# Two Helices on a Single-Stranded DNA-Binding Protein: Reading an Interface Swap by Swap

## The surface and the starting design

The surface covered here is mixed. Neighboring strands offer greasy side chains, broken up by serine and glutamate, while a helix beside them contributes a tryptophan and a lysine, and a nearby loop adds more positive charge. The target is a single-stranded DNA-binding protein from Lactobacillales, a family that coats and protects exposed DNA strands.

Target sequence: MMNNTNLIGRPTKDPILKNVNGNTVTSFTLAVKRKNKDKDGNHQSDFIQIVIWGKTAENFCKWARKGTLVSIEGSIRTRYYDSDQKQRVYVTEVLADSFAILEKKKETPDPLNTPIYDPFNIPPIPPDDYTM

Starting minibinder, 78 residues: SKDEAYELMQDIMYEVLKMANNAESKKTVGRIAIRANKFINDGKLTEDDVKDIKKKIKGMSLSEIIDYFNKLFAELSQ

Co-folded model of the target and the binder:
């Protein structure tokens, strides 16, 4: 069975490394520009939730900042949770297993490091397939 | 060091990405960058190897660069 996605985009915020039950993780929204501009001459973006676990997450947070152009390879994962109001909330995210930085390294913070809207601030869950 | 190899590869792939003018070619460059980093991590590409790559791809078209990397990766996967 094939479940693979490849994305190029920019994180909407600085990736932050967290520890969840002894495992390092980072989650963030990747802004991926659409091919065509809208009628006003502006690019629209898709905002895709990314989750990275383990050493890969540690390395990602070392090299990437808000606005860093990155390549992400991973699989699409779905999950749900039930809200306090008995509504099922469905979450679709990319579980990244590999990345590459597509920008020159800078010794100073990127001057474009300003807040970007992040519509998806949902805690990550561990991947259920570490043993596959 | 691996960090120096990664940094030089990042610079190379940034310049190569500028040559890509459509979504499919940009996606291909991104995959090549990911795979090159995996070989650096495995110790199969050193900083000196990456310097040689930079020299070898100088003046190539994007399609030639893609073919070069695909051939290189096949050789490194033996």
């Amino acid at each position: 069975m094939m479940n693979n996605t490849n994305l190029i985009g920019r994180p909407t915020k600085d990736p932050i490394l967290k520890n969840v039950n002894g495992n390092t993780v980072t989650s963030f929204t990747l802004a991926v520009k659409r091919k065509n501009k809208d009628k006003d001459g502006n690019h629209q973006s898709d905002f895709i939730q990314i989750v990275i676990w383990g050493k890969t997450a540690e390395n990602f947070c070392k090299w990437a900042r808000k606005g860093t152009l990155v390549s992400i390879e991973g699989s699409i994962r779905t999950r749900y949770y039930d809200s306090d109001q008995k509504q099922r909330v469905y979450v679709t995210e990319v579980l990244a297993d590999s990345f590459a930085i597509l920008e020159k390294k800078k010794e100073t913070p990127d001057p474009l490091n300003t807040p970007i809207y992040d519509p998806f601030n949902i805690p990550p869950i561990p991947p259920d397939d570490y043993t596959m | 060091s691996k960090d120096e190899a990664y940094e030089l590869m990042q610079d190379i792939m940034y310049e190569v990405l500028k040559m890509a003018n459509n979504a499919e070619s940009k996606k291909t460059v991104g995959r090549i960058a990911i795979r090159a980093n995996k070989f650096i991590n495995d110790g199969k590409l050193t900083e000196d190897d990456v310097k040689d790559i930079k020299k070898k791809i100088k003046g190539m078209s994007l399609s030639e660069i893609i073919d070069y990397f695909n051939k290189l990766f096949a050789e490194l996967s033996q």

Two binder helices do the work. On helix 1, D3 forms a salt bridge with target K62, E7 lies against W63, Q10 against I101, Y14 against E103 and K104, and L17 against L102. On helix 2, the backbone of G30 hydrogen-bonds to S71, R31 touches N6, and I34 spans S71, I72, E73, S98, F99 and A100.

Nothing here is measured in a lab: the structures are computed, and each effect is called from how a structure prediction model scores the interface. Each design is compared with the current lead, which changes only when a design does better.

## L17→H

L17 sits on helix 1 and touches target L102. This swap replaces a greasy side chain with a smaller-reaching, more polar ring. It is predicted to be neutral, so the starting design stays the current lead. H17 still touches L102, and binder Y6 now reaches W63. The preserved L102 contact may be why little changes.

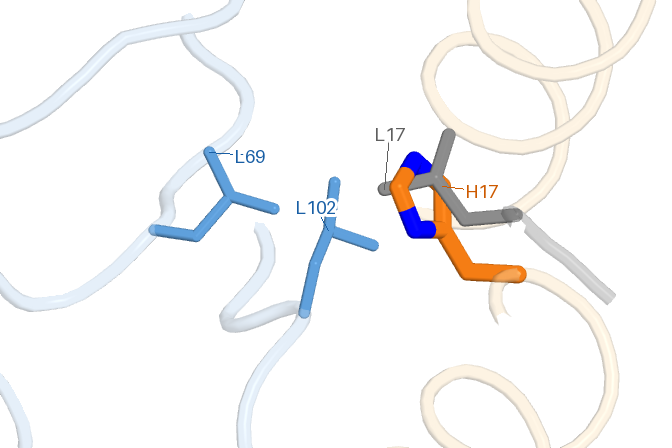
Close-up of L17→H beside target L69 and L102, with the old side chain in gray, the new one in orange and the target's residues in blue. These views use one predicted model apiece and draw its polar contacts as dashes; the description keeps to bonds found in a majority of the models.

## Y14→W with L17→M

Two helix 1 positions change together. Y14 lies against target E103 and K104, and L17 against L102. Predicted binding is essentially unchanged, and the current lead stays. W14 keeps both of its neighbors, M17 keeps L102, and Y6 again gains W63. One aromatic replaces another and one greasy chain replaces another, which plausibly explains the flat result.

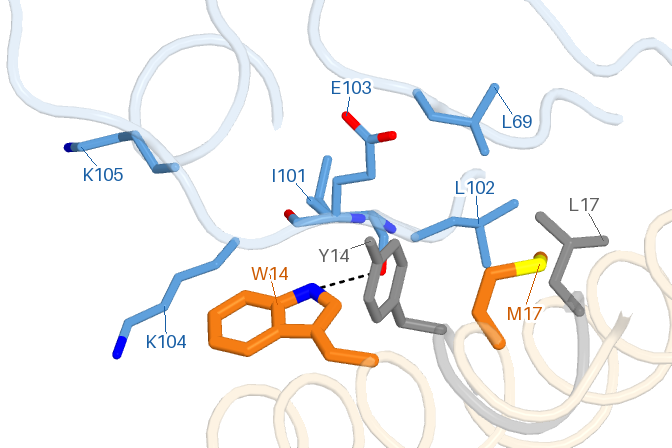
Close-up of Y14→W and L17→M, with target L69, I101, L102, E103, K104 and K105 drawn.

## Y6→M with L17→Y

Y6, near the start of helix 1, has no steady target contact in the current lead, while L17 touches L102. The pair is predicted to bind far more tightly, and both swaps carry forward. Y17 now spans target I8, L69 and L102, whereas M6 only grazes W63; I34 gives up S98. The larger aromatic ring probably covers more of the greasy strand surface, but the swaps arrive together, so neither can claim the gain.

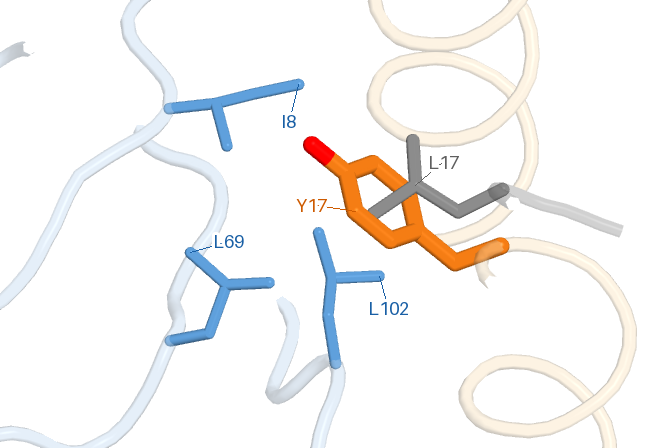
Close-up of L17→Y, with target I8, L69 and L102 drawn.

## Y14→H

In the current lead, Y14 touches target L102, E103 and K104. Histidine is smaller but still a ring, and more polar. This single swap is expected to help, by a plain margin, and H14 joins the lead. Its side chain hydrogen-bonds to the backbone of L102 while resting against L102 and E103; the K104 contact goes. The new hydrogen bond is a likely source of the improvement.

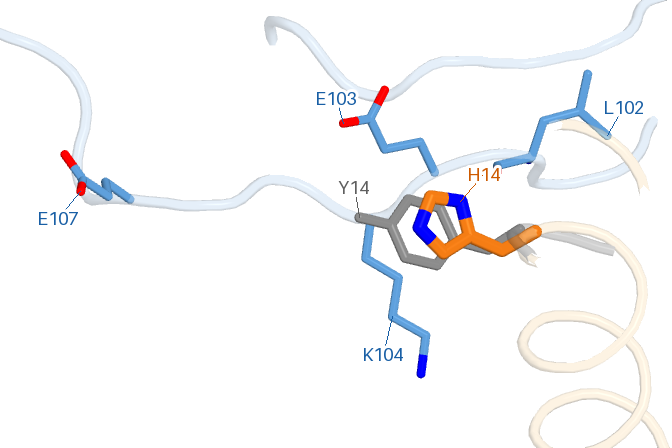
Close-up of Y14→H, with target L102, E103, K104 and E107 drawn.

## Q10→R with I34→E

Q10 touches target W63 and I101 from helix 1. I34, on helix 2, covers S71, I72, E73 and F99. Together the swaps are predicted to be strongly deleterious, and the current lead stays. R10 stretches to E103 and K105 as well, and E34 hydrogen-bonds to S71 and to the backbone of I72. Yet the G30 backbone bond to S71 and a salt bridge from K38 to E73 disappear. One plausible cost is like charge meeting like, with E34 beside E73 and R10 beside K105, though the pair cannot be separated.

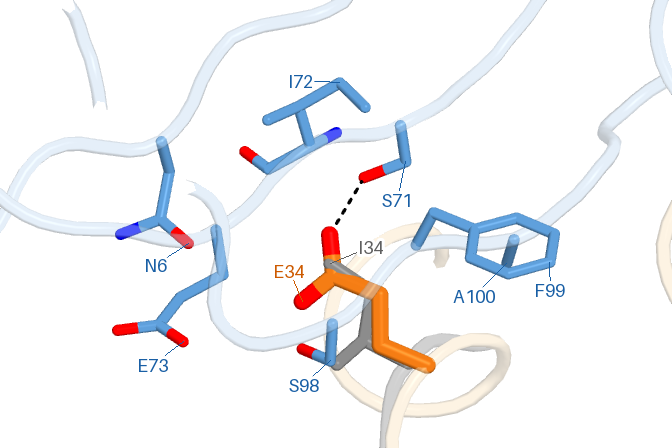
Close-up of I34→E, with target N6, S71, I72, E73, S98, F99 and A100 drawn.

## G30→Q

G30 has no side chain; its backbone hydrogen-bonds to target S71. Glutamine adds a long polar chain at this spot on helix 2. Predicted binding is sharply reduced, and the glycine remains. Q30 touches I8 and S71 and makes its own hydrogen bond to S71, but the backbone bond is gone. I34 also shifts, adding S98 and A100 and losing I72. The likely problem is size: there may be little room for a side chain here.

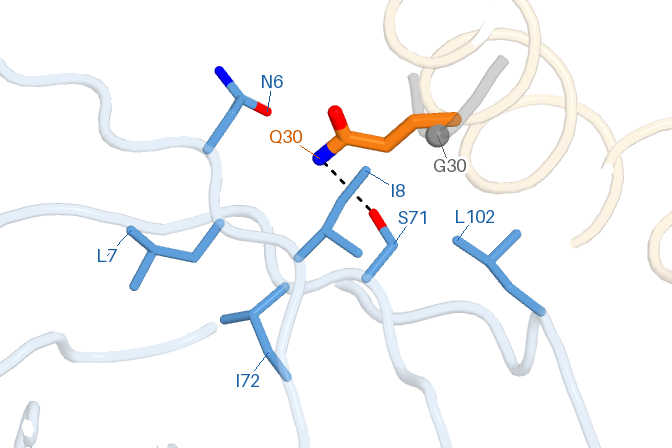
Close-up of G30→Q, with target N6, L7, I8, S71, I72 and L102 drawn.

## H14→Y with Y17→L

Both positions return to their starting residues. H14 hydrogen-bonds to the backbone of target L102 and touches L102 and E103; Y17 covers I8, L69 and L102. The double swap is expected to hurt badly, so H14 and Y17 stay. Y14 loses the hydrogen bond, L17 keeps only L102, and N37 picks up A100. Since Y14→H alone brought a plain gain, this larger loss suggests that Y17 matters too, probably through its broader greasy contact.

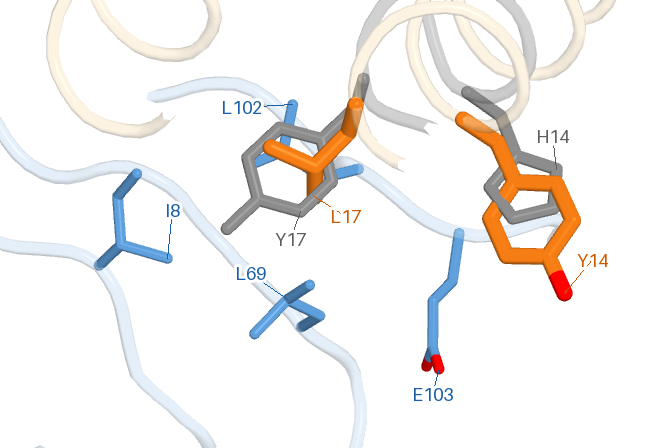
Close-up of H14→Y and Y17→L, with target I8, L69, L102 and E103 drawn.

## A33→T

A33 is a small helix 2 residue that makes only light contact with target A100 and L102. Threonine is a little larger and carries a hydroxyl. The swap is predicted to bind much more weakly, and the alanine is kept. The model does not place T33 with confidence, so its contacts cannot be read. The added bulk or polarity may be unwelcome against these greasy neighbors.

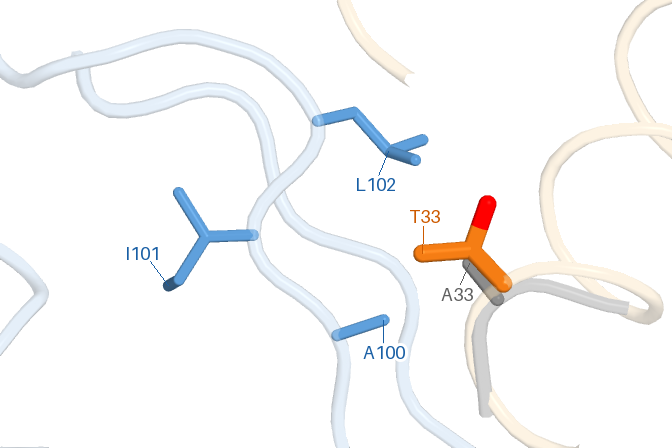
Close-up of A33→T, with target A100, I101 and L102 drawn.

## D3→Y

D3 opens the helix 1 contact, pairing its negative charge with target K62 and touching W63. Tyrosine trades that charge for an aromatic ring. Predicted binding is plainly reduced, and D3 stays in the current lead. Y3 still rests against W63, but the salt bridge is absent, and Y17 loses I8. The lost charge pairing is the simplest explanation.

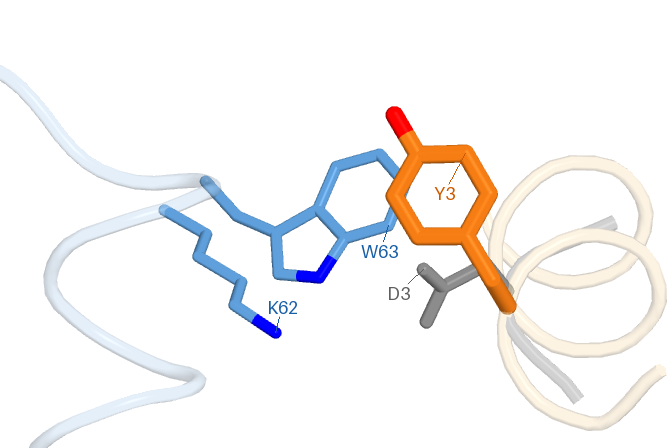
Close-up of D3→Y, with target K62 and W63 drawn.

## Q10→M

Q10 lies against target W63 and I101. Methionine is similar in length but greasy rather than polar. The result is predicted to be neutral, and the current lead keeps its glutamine. M10 holds both neighbors and adds K104, while D11 forms a salt bridge with K104. The similar size may let the position tolerate the change in polarity.

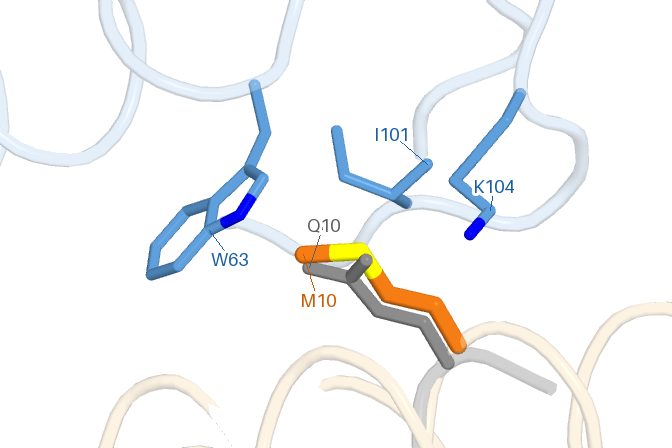
Close-up of Q10→M, with target W63, I101 and K104 drawn.

## Q10→Y

The same residue, with the same W63 and I101 contacts, now becomes a bulkier aromatic. This design is predicted to bind more weakly, by a plain margin, and is set aside. Y10 touches W63, A100 and I101, and E7 gains a salt bridge with K104. The listed contacts look richer, not poorer, so they do not explain the drop.

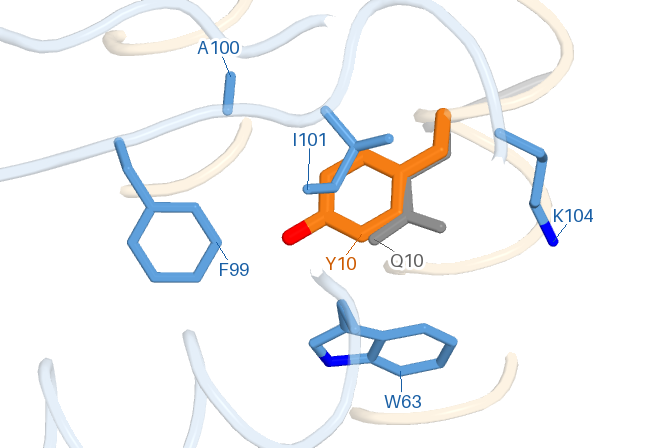
Close-up of Q10→Y, with target W63, F99, A100, I101 and K104 drawn.

## I34→V

I34 lies against target S71, I72, E73 and F99. Valine is greasy and branched too, but slightly shorter. Predicted binding is about the same, and the isoleucine stays. V34 loses I72 and gains S98, which K38 also touches. Keeping a compact greasy side chain probably preserves most of what this position offers.

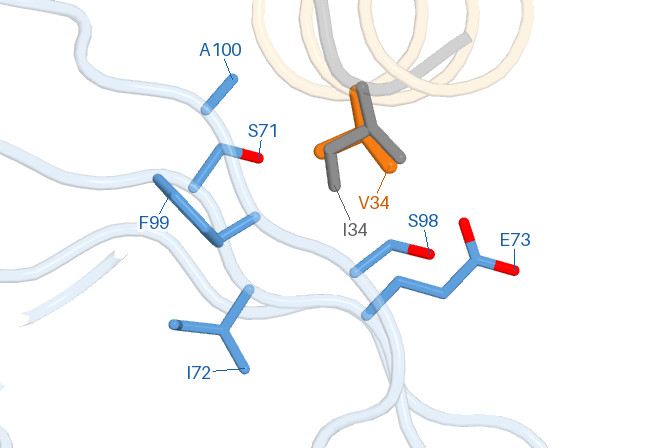
Close-up of I34→V, with target S71, I72, E73, S98, F99 and A100 drawn.

## Q10→E

Glutamate is almost the same size as glutamine but carries a negative charge. Q10 again starts from contacts with target W63 and I101. The swap is predicted to be strongly deleterious, and the current lead holds. E10 touches only I101; elsewhere, M6 loses W63 and Y17 loses I8. A charge may sit poorly against the greasy surface formed by W63 and I101.

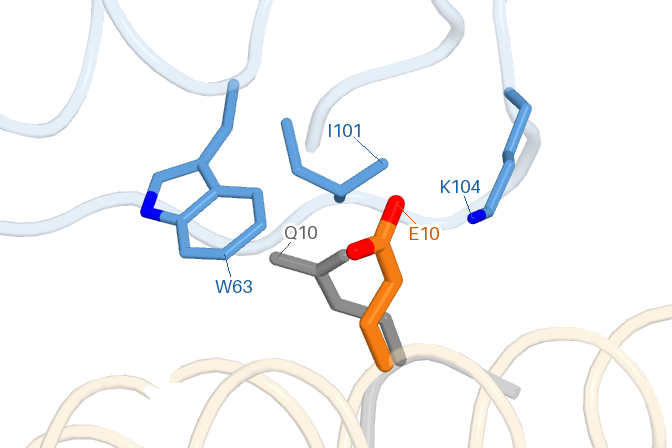
Close-up of Q10→E, with target W63, I101 and K104 drawn.

## D3→N with G30→T

D3 forms its salt bridge with target K62 and touches W63; G30 offers its backbone hydrogen bond to S71. Asparagine removes the charge, and threonine adds a side chain. The pair is expected to hurt severely, so neither swap is kept. Neither new residue is placed reliably. Lost charge and added bulk could both contribute, but this design cannot divide the blame.

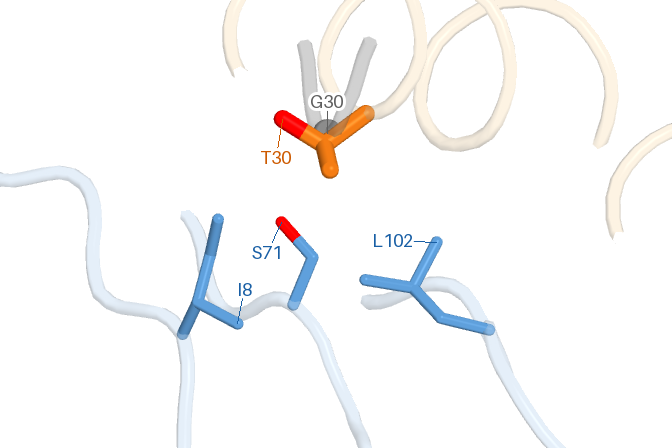
Close-up of G30→T, with target I8, S71 and L102 drawn.

## K27→M with N37→E

Both residues are on helix 2. K27 only brushes target I8, and the side chain of N37 hydrogen-bonds to the backbone of F99. Together the swaps are predicted to be beneficial, by a plain margin, and both carry forward. M27 rests against N6 and I8; E37 touches A100 and hydrogen-bonds to the backbone of I101. D11 gains a salt bridge with K104 and I34 gains A100, while K38 loses its salt bridge with E73. Greasy M27 probably suits I8 better than lysine does, but the two swaps' shares stay unknown.

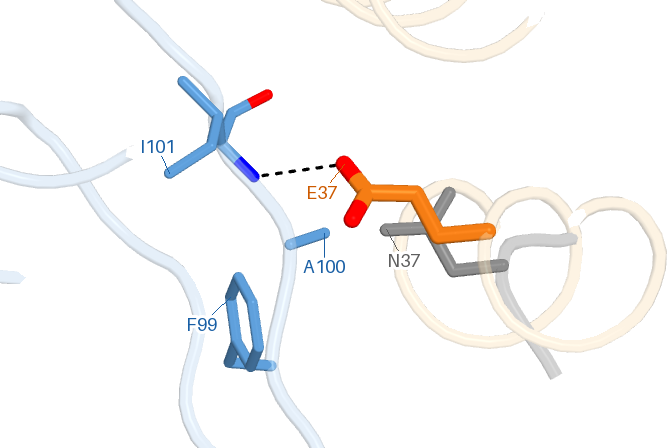
Close-up of N37→E, with target F99, A100 and I101 drawn.

## I34→L with E37→W

In the current lead, I34 covers target S71, I72, E73, F99 and A100, while E37 touches A100 and hydrogen-bonds to the backbone of I101. This double swap is predicted to bind more weakly, by a plain margin, and the lead is unchanged. L34 trades A100 for S98. W37 spreads over W63, F99, A100 and I101 without the hydrogen bond, and Q10 gains K104. Losing that polar link may matter more than the added aromatic surface, though the pair leaves this open.

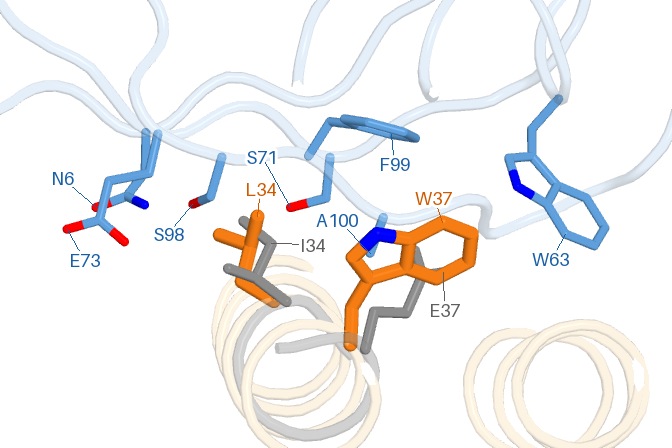
Close-up of I34→L and E37→W, with target N6, W63, S71, E73, S98, F99 and A100 drawn.

## G30→L

G30 still gives its backbone hydrogen bond to target S71. Leucine puts a bulky greasy side chain there. Predicted binding is again sharply reduced, and G30 stays. L30 has no reliable placement, so no new contacts can be read. Size is the likely obstacle, since polar glutamine fares just as badly at this position.

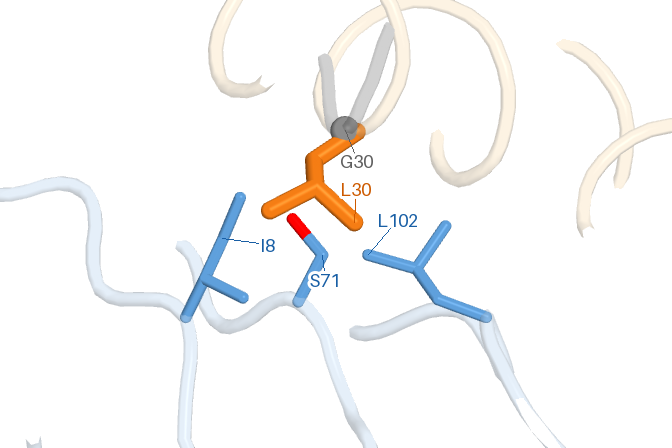
Close-up of G30→L, with the variant laid onto the earlier design's pose and target I8, S71 and L102 drawn.

## The final design

The overall best is the lead carrying Y6→M, Y14→H, L17→Y, K27→M and N37→E. It is predicted to bind far more tightly than the starting design, with a confidently modelled interface.

Final design: SKDEAMELMQDIMHEVYKMANNAESKMTVGRIAIRAEKFINDGKLTEDDVKDIKKKIKGMSLSEIIDYFNKLFAELSQ

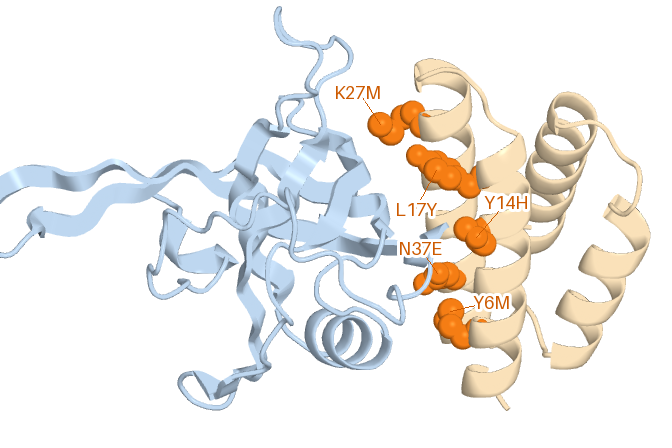
The whole final complex, with the target in pale blue, the binder in pale orange and the side chains that differ from the start as orange spheres.

## What this target wants from a binder

On helix 1, the predictions favor a negative charge at position 3, facing K62. Position 10, near W63 and I101, accepts neutral glutamine or methionine; tyrosine is worse and glutamate much worse, while arginine fails only in company with I34→E. Position 14 favors histidine, which can hydrogen-bond to the L102 backbone. Position 17 appears to favor a broad aromatic reaching I8, L69 and L102, although tyrosine there was never tested alone.

On helix 2, position 30 wants glycine: every side chain tried there goes with a large predicted loss, though threonine came with a second swap. Position 33 favors small alanine over threonine. Position 34 suits compact, greasy isoleucine or valine against S71, E73 and F99, and a charge there looks risky. Methionine at 27, by N6 and I8, and glutamate at 37, bonding to the I101 backbone, are favored as a pair.

The broader lesson is to match greasy with greasy, set charge opposite charge, and leave tight spots empty. More contacts alone do not promise a better prediction, as Q10→Y shows. Whether any of these designs binds in reality remains unknown.